Editing a nanobody against an outer membrane lipoprotein

The target is an outer membrane lipoprotein from Hyphomicrobiales, possibly a single domain of it: MASSPFDGQWIGTDGVAVSTLRNGTFESRSVQTGEQLTSGTYGVRDQSTIDLDFYSIKSQKRTTAACLLVSRNQMNCTLASGTRFVLNRRQA

The starting nanobody, numbered sequentially along its chain, is: EVQLVESGGGLVQAGGFLRLSCELRGSTFSTAVMAWFRQAPGKEREFVAGMALNPFYAEFVKGRFTISRDNAKSTVYLQMSSLKPEDTAIYFCARLDGGFNLDDEDEYDYWGRGTQVTVSS

Modelled complex:
């Protein structure tokens, strides 16, 4: 099974969380503690765009985001709230 | 216990400048996500800007406000410029010790009492 260009571990430029995208699943964990922060899924919209659909374990709120793969190692994302964040691919 | 102390609010003319400060007392500063929220009369509290490893901003204030951090003083600053009457609000400092939705007030664990900013025309 060929890996998606979206799959992998991603860290926000804010440094708070590591997100794992794998076979349609999305999960984020705290960089500092390893505690799970979110649970959800991603769907592929097109060759460079995915939609995240997840909930925060802390607040129990569900939200969405759209992420655009702007290079092999960077996605630019926007939450449904309008807040933007950037994900960089974590080095192995 | 953990305490957040805001200062720097006041009355300023439209187009003016203010710098807000939030000092963290009673806990480790360097690992926390710190943020500013604001609440205008009759409105819901809304995210303004935050600082983790790097700053992040609500869309409506990007370009006018700059958040910064001084680890030696355990303080975050919000430098506000080009102020408008619609920026009038109580500005609250908040701290988050783990959460993904950094613009969501329900993710934040500790709150200051707020500092009033009033922008006159």
């Amino acid at each position: 099974m060929a890996s998606s260009p979206f799959d992998g571990q991603w860290i926000g430029t804010d440094g708070v969380a590591v997100s794992t995208l794998r076979n349609g699943t999305f999960e984020s964990r705290s960089v500092q503690t390893g505690e799970q922060l979110t649970s959800g899924t991603y769907g592929v919209r097109d060759q460079s765009t995915i939609d995240l659909d997840f909930y925060s374990i802390k607040s129990q709120k569900r939200t969405t985001a759209a992420c655009l793969l702007v290079s092999r190692n960077q996605m630019n994302c926007t939450l449904a709230s309008g807040t933007r964040f950037v994900l960089n691919r974590r080095q192995a | 216990e953990v305490q957040l102390v805001e200062s720097g609010g006041g009355l300023v003319q439209a187009g003016g400048f203010l710098r807000l400060s939030c000092e963290l007392r009673g806990s480790t500063f360097s690992t926390a996500v710190m943020a500013w929220f604001r609440q205008a009369p009759g409105k819901e509290r809304e995210f303004v800007a935050g600082m983790a490893l790097n700053p992040f901003y609500a869309e409506f204030v990007k370009g006018r406000f700059t958040i910064s951090r001084d680890n030696a003083k355990s303080t975050v600053y919000l430098q506000m410029s080009s102020l408008k009457p619609e920026d009038t609000a109580i500005y609250f400092c908040a701290r988050l010790d783990g959460g993904f939705n950094l613009d969501d007030e329900d993710e934040y664990d500790y709150w200051g009492r707020g500092t009033q900013v009033t922008v006159s025309s």

None of these binders has been made or tested, and all structures and binding effects are predictions.

In CDR3, the binder's G98 makes a backbone hydrogen bond to target K58, and its D103 hydrogen-bonds to target S81 and T83. Should G98->D with D103->Q be avoided? No, the pair boosts predicted binding and becomes the incumbent. D98 adds a hydrogen bond to target S30, while Q103 gives up both bonds but still rests against T83. Neither edit can be credited alone.

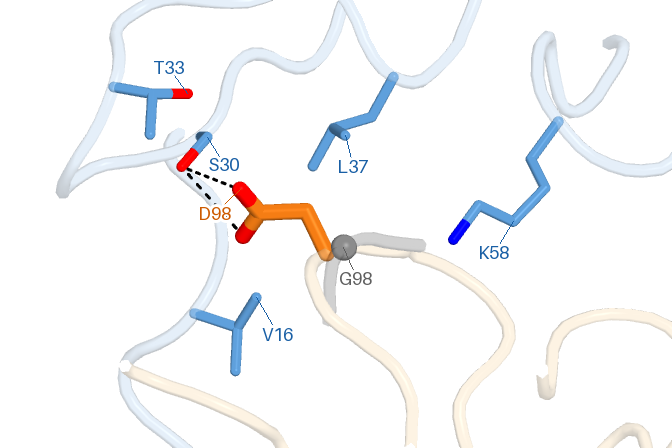
G98->D near target S30 and K58, with the old side chain gray, the new one orange and target residues blue. These views use one predicted model apiece and draw its polar contacts as dashes; only those that persist from model to model count as bonds in the text.

Binder L53, in CDR2, pairs backbone to backbone with target D14 and lies against G15. Does L53->R help, hurt or do neither? It is predicted to help and is carried forward. Arginine makes the same contacts, so they do not explain the gain.

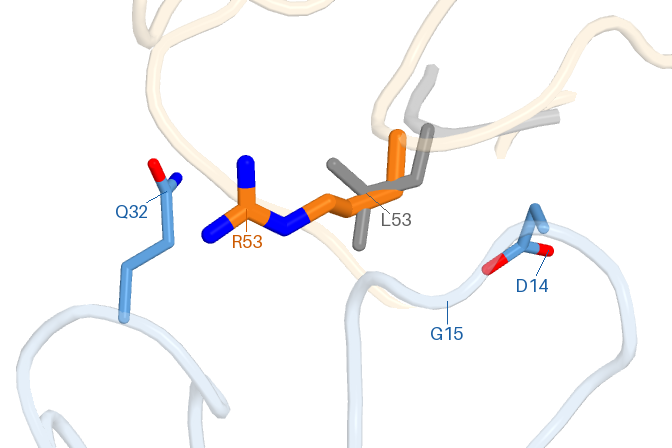
L53->R beside target D14, G15 and Q32.

Binder F100, in CDR3, nestles among target F26, S28, T38, F54 and F85. Which way does F100->L move binding? Sharply downward in the prediction, with no reliable binding arrangement found. Leucine is hydrophobic too, but probably cannot fill this aromatic-lined site as a broad, flat ring does.

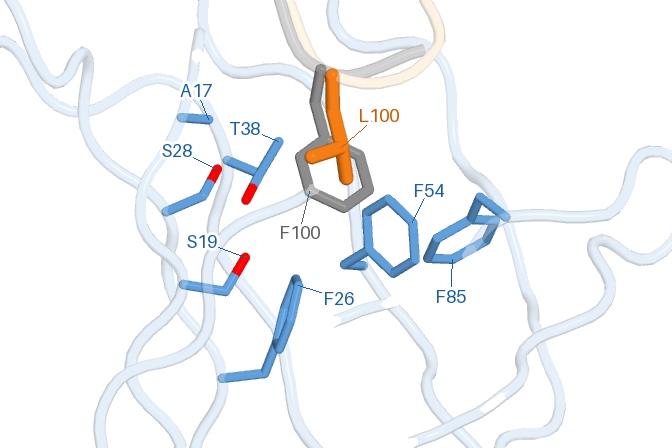
F100->L among target F26, F54 and F85.

Binder T31, in CDR1, bonds through its backbone to target Q32, F100 fills the aromatic site, and D104 forms a salt bridge with target K61. Does combining T31->N, F100->N and D104->Y enhance affinity? No, predicted affinity is greatly diminished, and the complex is uncertain. Losing the ring might suffice, but the three effects cannot be separated.

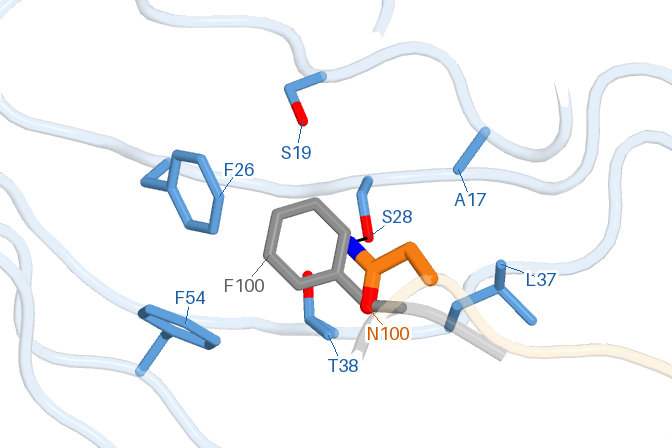
F100->N among target F26, T38 and F54.

Binder N101, in CDR3, only grazes target F54, S56, T63 and L79. How does N101->L bind compared with the incumbent? It is predicted to bind more tightly and takes over. Leucine settles against all four residues, and neighboring F100 gains contact with target A17. This largely nonpolar patch probably suits a hydrocarbon better than an amide.

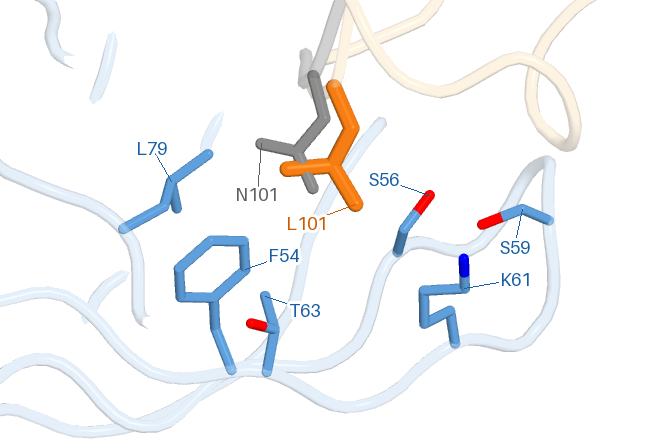
N101->L facing target F54, S56, T63 and L79.

Binder D98 hydrogen-bonds to target S30, and D106 pairs with target K61. Should D98->L with D106->S be avoided? Yes, predicted binding drops steeply. L98 lies against a different patch, target F54 and T63, while S106 hardly reaches K61. The lost salt bridge and the relocated residue 98 are both plausible causes.

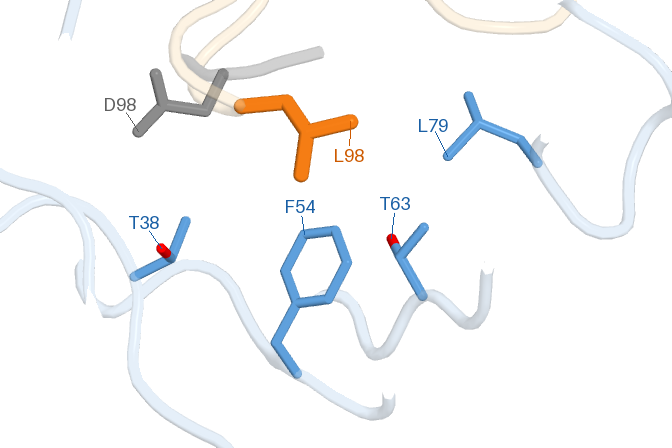
D98->L near target F54 and T63, with the old binder overlaid on the new pose.

In CDR3, binder L102 covers target D14 and V16, while E107 hydrogen-bonds to target S56 and S59. Is L102->N with E107->P helpful, harmful or neutral? Very harmful in the prediction, which yields no dependable complex. Asparagine offers less nonpolar surface, and proline cannot make glutamate's side-chain bonds, so either could be responsible.

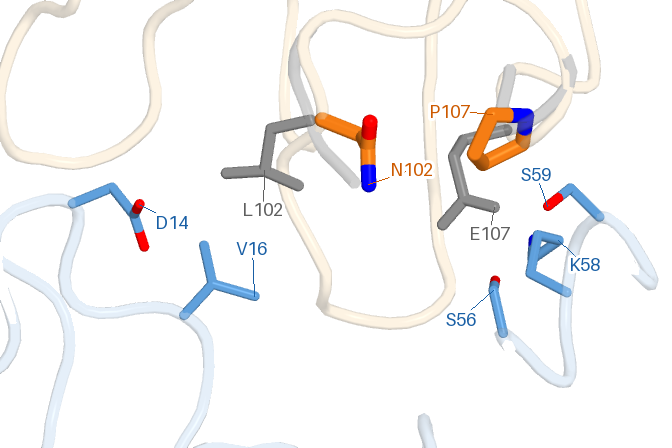
L102->N and E107->P near target D14, V16, S56 and S59, overlaid on the incumbent's pose.

Binder D104 sits against target K61 and pairs with its charge. In which direction does D104->S shift binding? Predicted binding deteriorates badly, and the nanobody's placement becomes uncertain. Since this edit stands alone, the salt bridge looks important: a short, neutral serine cannot replace it.

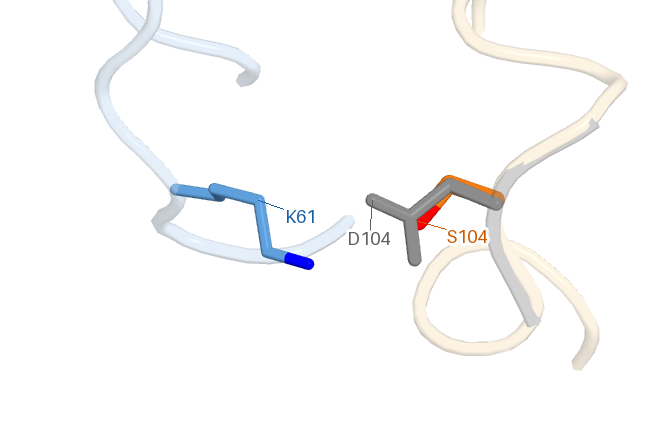
D104->S beside target K61, overlaid on the incumbent's pose.

Binder A52, in CDR2, just brushes target D14 and V16. Does A52->N show enhanced affinity? No, the computed affinity is much lower. Asparagine finds no lasting partner, the nanobody shifts, and binder R53 and N54 lose their hydrogen bonds to the target backbone at T13 and D14. The edit seems to disturb its neighbors without offering anything in return.

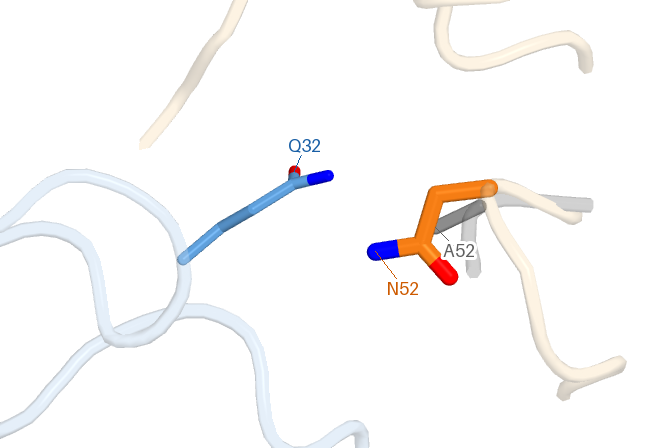
A52->N near target Q32, with the old binder overlaid on the new pose.

Binder G99, in CDR3, has only slight contact with target V16 and L37. How does G99->K compare with the incumbent? It is expected to bind far more weakly. Lysine adds no firm contact of its own, the nanobody moves, and the same CDR2 bonds disappear, although binder D97 gains a salt bridge with target K58. The loop may need glycine's small size or flexibility here.

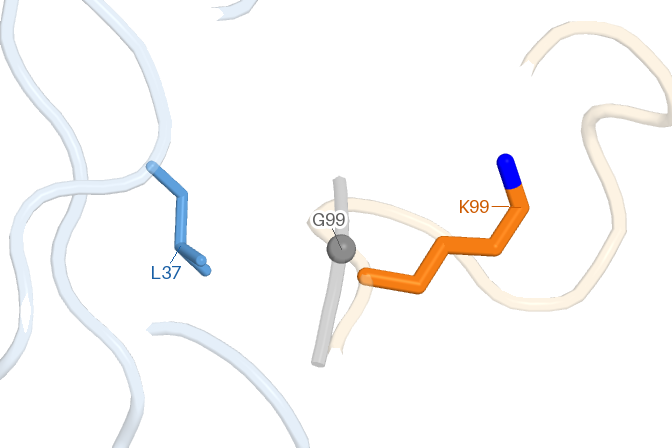
G99->K beside target L37.

Binder D97 lightly touches target Q32 and K58, F100 occupies the aromatic site, and L102 covers target D14 and V16. Should D97->F, F100->Y and L102->E together be avoided? Yes, predicted binding falls heavily, with no credible pose. Glutamate might repel D14, and tyrosine's hydroxyl might fit poorly, but neither is isolated.

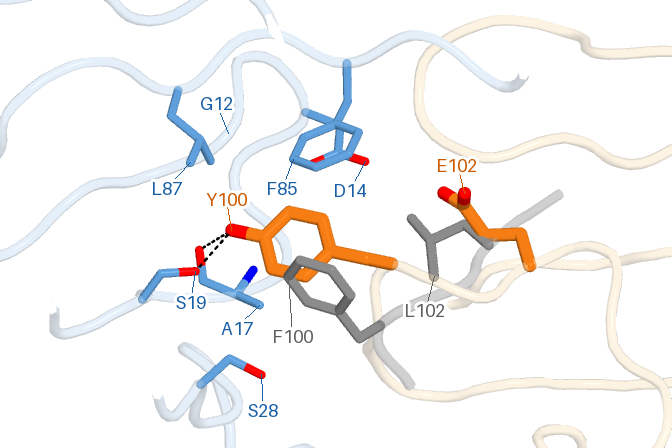
F100->Y and L102->E near target D14, A17, S28 and F85.

Binder N54 hydrogen-bonds to the target backbone at T13 and D14, and D104 pairs with target K61. How does N54->Q with D104->R rate? It hurts predicted binding severely. Q54 loses both bonds, and R104 trades the salt bridge for contacts with target T63 and L79. The charge reversal is a likely contributor, given the serine result at 104.

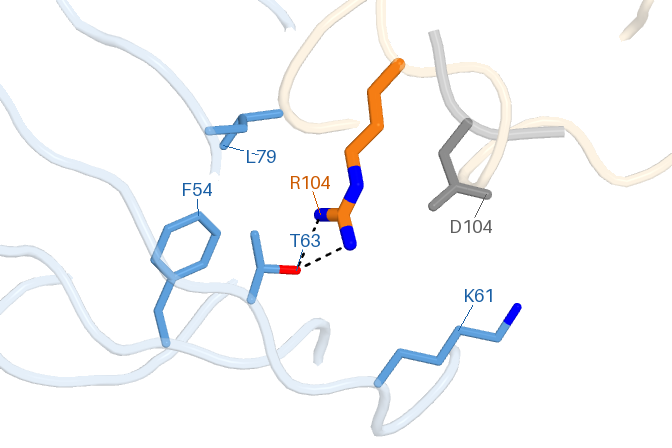
D104->R near target K61, T63 and L79.

Binder L101 covers target F54, S56, T63 and L79. Which way does binding go with L101->P? Far downward, by prediction. Proline keeps only L79, and binder F100 loses target A17. A compact ring that constrains the backbone probably cannot span the patch as leucine does.

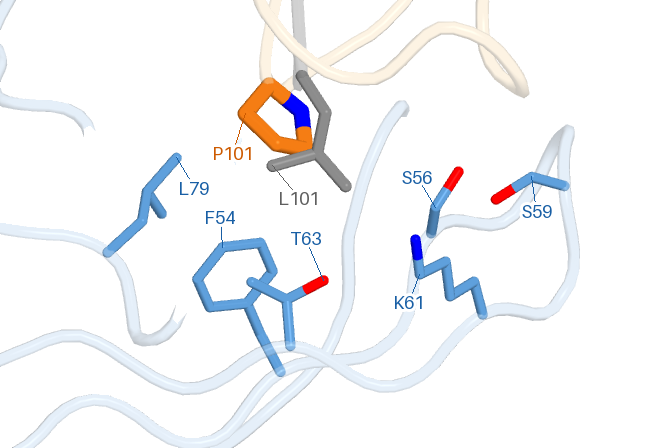
L101->P facing target F54, S56, T63 and L79.

Binder A52 makes only glancing contact with target D14 and V16. Does A52->Y enhance affinity over the incumbent? No, predicted affinity is comparable, and alanine stays. Tyrosine lies against target G15, V16 and Q32 and hydrogen-bonds to Q32, but binder R53 and N54 lose their backbone bonds to D14. The gains may offset the losses, and bulk alone evidently does not explain the asparagine result.

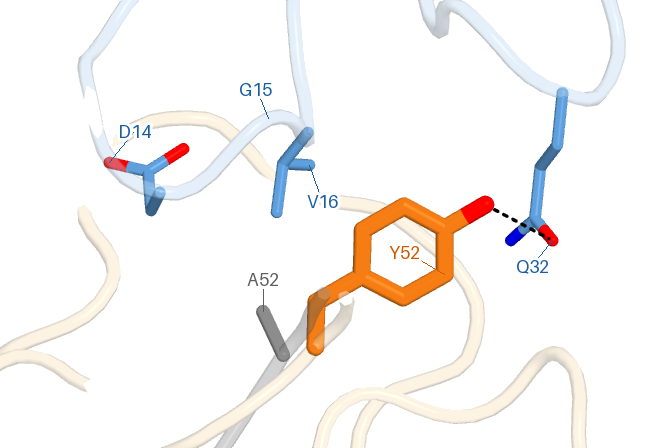
A52->Y beside target G15, V16 and Q32.

Binder D109, in CDR3, forms a salt bridge with target K58. How does D109->W bind relative to the incumbent? More weakly, according to the prediction. Tryptophan still leans on K58, but that contact apparently does not repay the lost charge pairing.

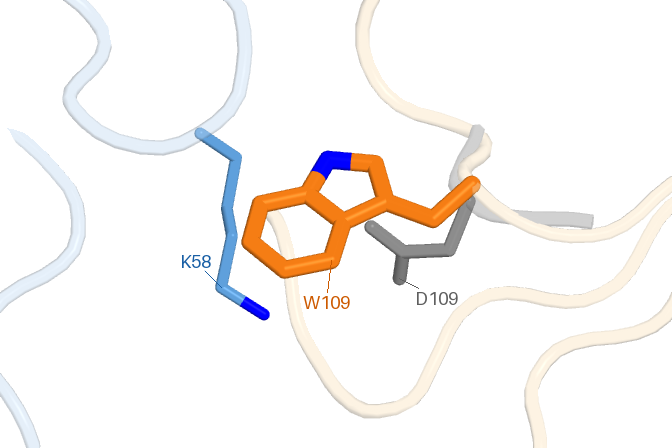
D109->W beside target K58.

Binder D98 hydrogen-bonds to target S30. Should D98->G be avoided? Not necessarily, since it is predicted to be about neutral, though the incumbent keeps aspartate. Glycine only skims target L37 and K58, and binder T31 loses its bond to target Q32. The S30 bond therefore seems dispensable in this background.

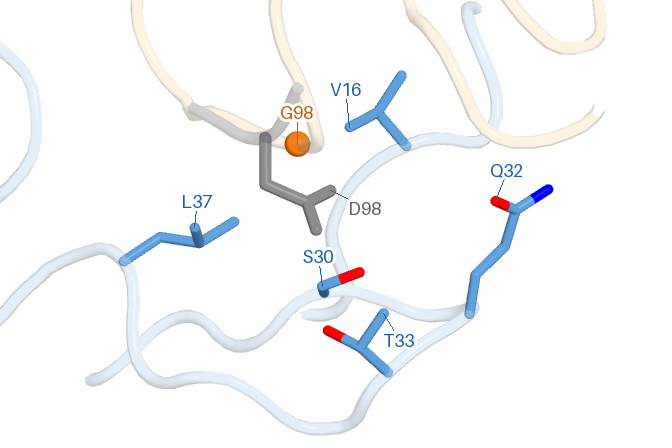
D98->G near target S30, Q32 and L37.

Binder T31 bonds through its backbone to target Q32, L102 covers target D14 and V16, and D109 pairs with target K58. Do T31->S, L102->F and D109->Y together help or hurt? They are predicted to hurt greatly, leaving no trustworthy complex. The missing salt bridge probably contributes, and phenylalanine may crowd the D14 loop, but the blame cannot be divided.

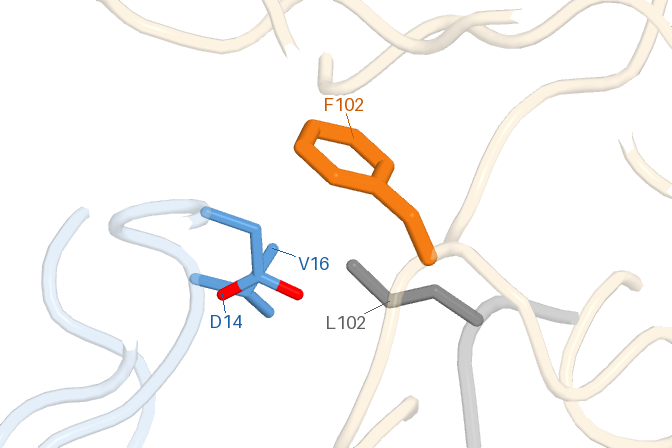
L102->F beside target D14 and V16.

Binder V33, in CDR1, scarcely meets target V16, N54 bonds to the target backbone at T13 and D14, and Q103 rests on target T83. Which way do V33->I, N54->Y and Q103->Y move binding? Upward: predicted binding improves, and all three are kept. I33 reaches V16, Y54 loses the T13 bond but keeps the D14 bond and covers G15, and Y103 stays on T83. Binder D97 also gains a salt bridge with target K58. Fuller packing may explain the gain, though no edit is isolated.

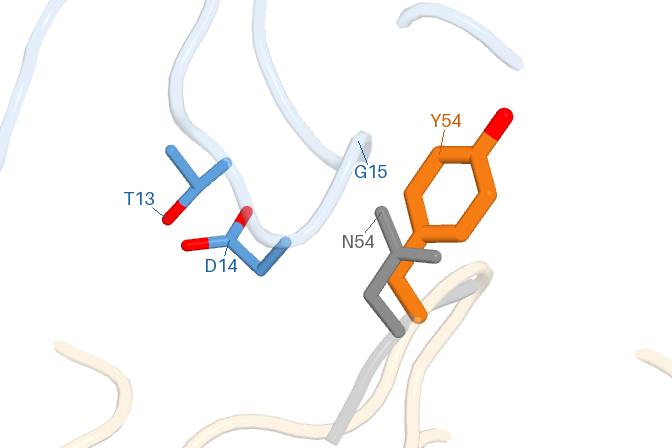
N54->Y beside target T13, D14 and G15.

That variant is the best overall, with a confidently modelled interface and far better predicted binding than the start. It carries V33->I, L53->R, N54->Y, G98->D, N101->L and D103->Y.

Its sequence is: EVQLVESGGGLVQAGGFLRLSCELRGSTFSTAIMAWFRQAPGKEREFVAGMARYPFYAEFVKGRFTISRDNAKSTVYLQMSSLKPEDTAIYFCARLDDGFLLYDEDEYDYWGRGTQVTVSS

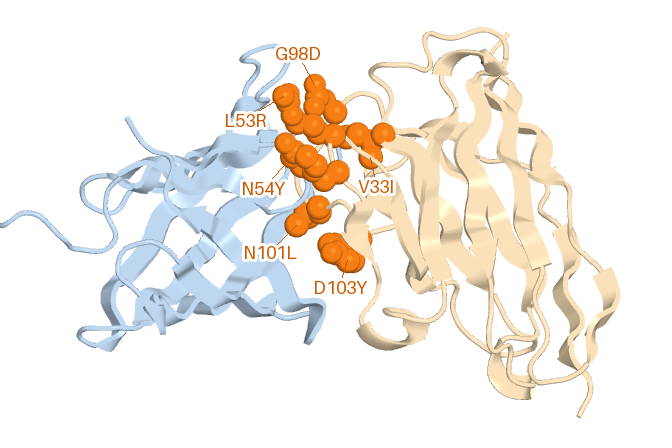
The final complex, with the target pale blue, the binder pale orange and side chains that differ from the start as orange spheres.

The predictions favor a nonpolar CDR3 core: phenylalanine at binder 100 against target F26 and F54, leucine at 101 across target F54, S56, T63 and L79, and glycine just before them at 99. They also favor acidic side chains facing the target's lysines, most clearly binder D104 at K61 and D109 at K58. Binder L102, D106 and E107 are worth keeping, though they were changed only in combinations.

In CDR2, the favored design bonds to the backbone of target D14 through R53 and Y54, with I33 from CDR1 against target V16. There is some latitude at binder 98, which takes aspartate or glycine, and at 52, which takes alanine or tyrosine. The predictions argue against replacing the ring at 100, removing the acids at 104 or 109, and placing proline at 101, lysine at 99 or asparagine at 52.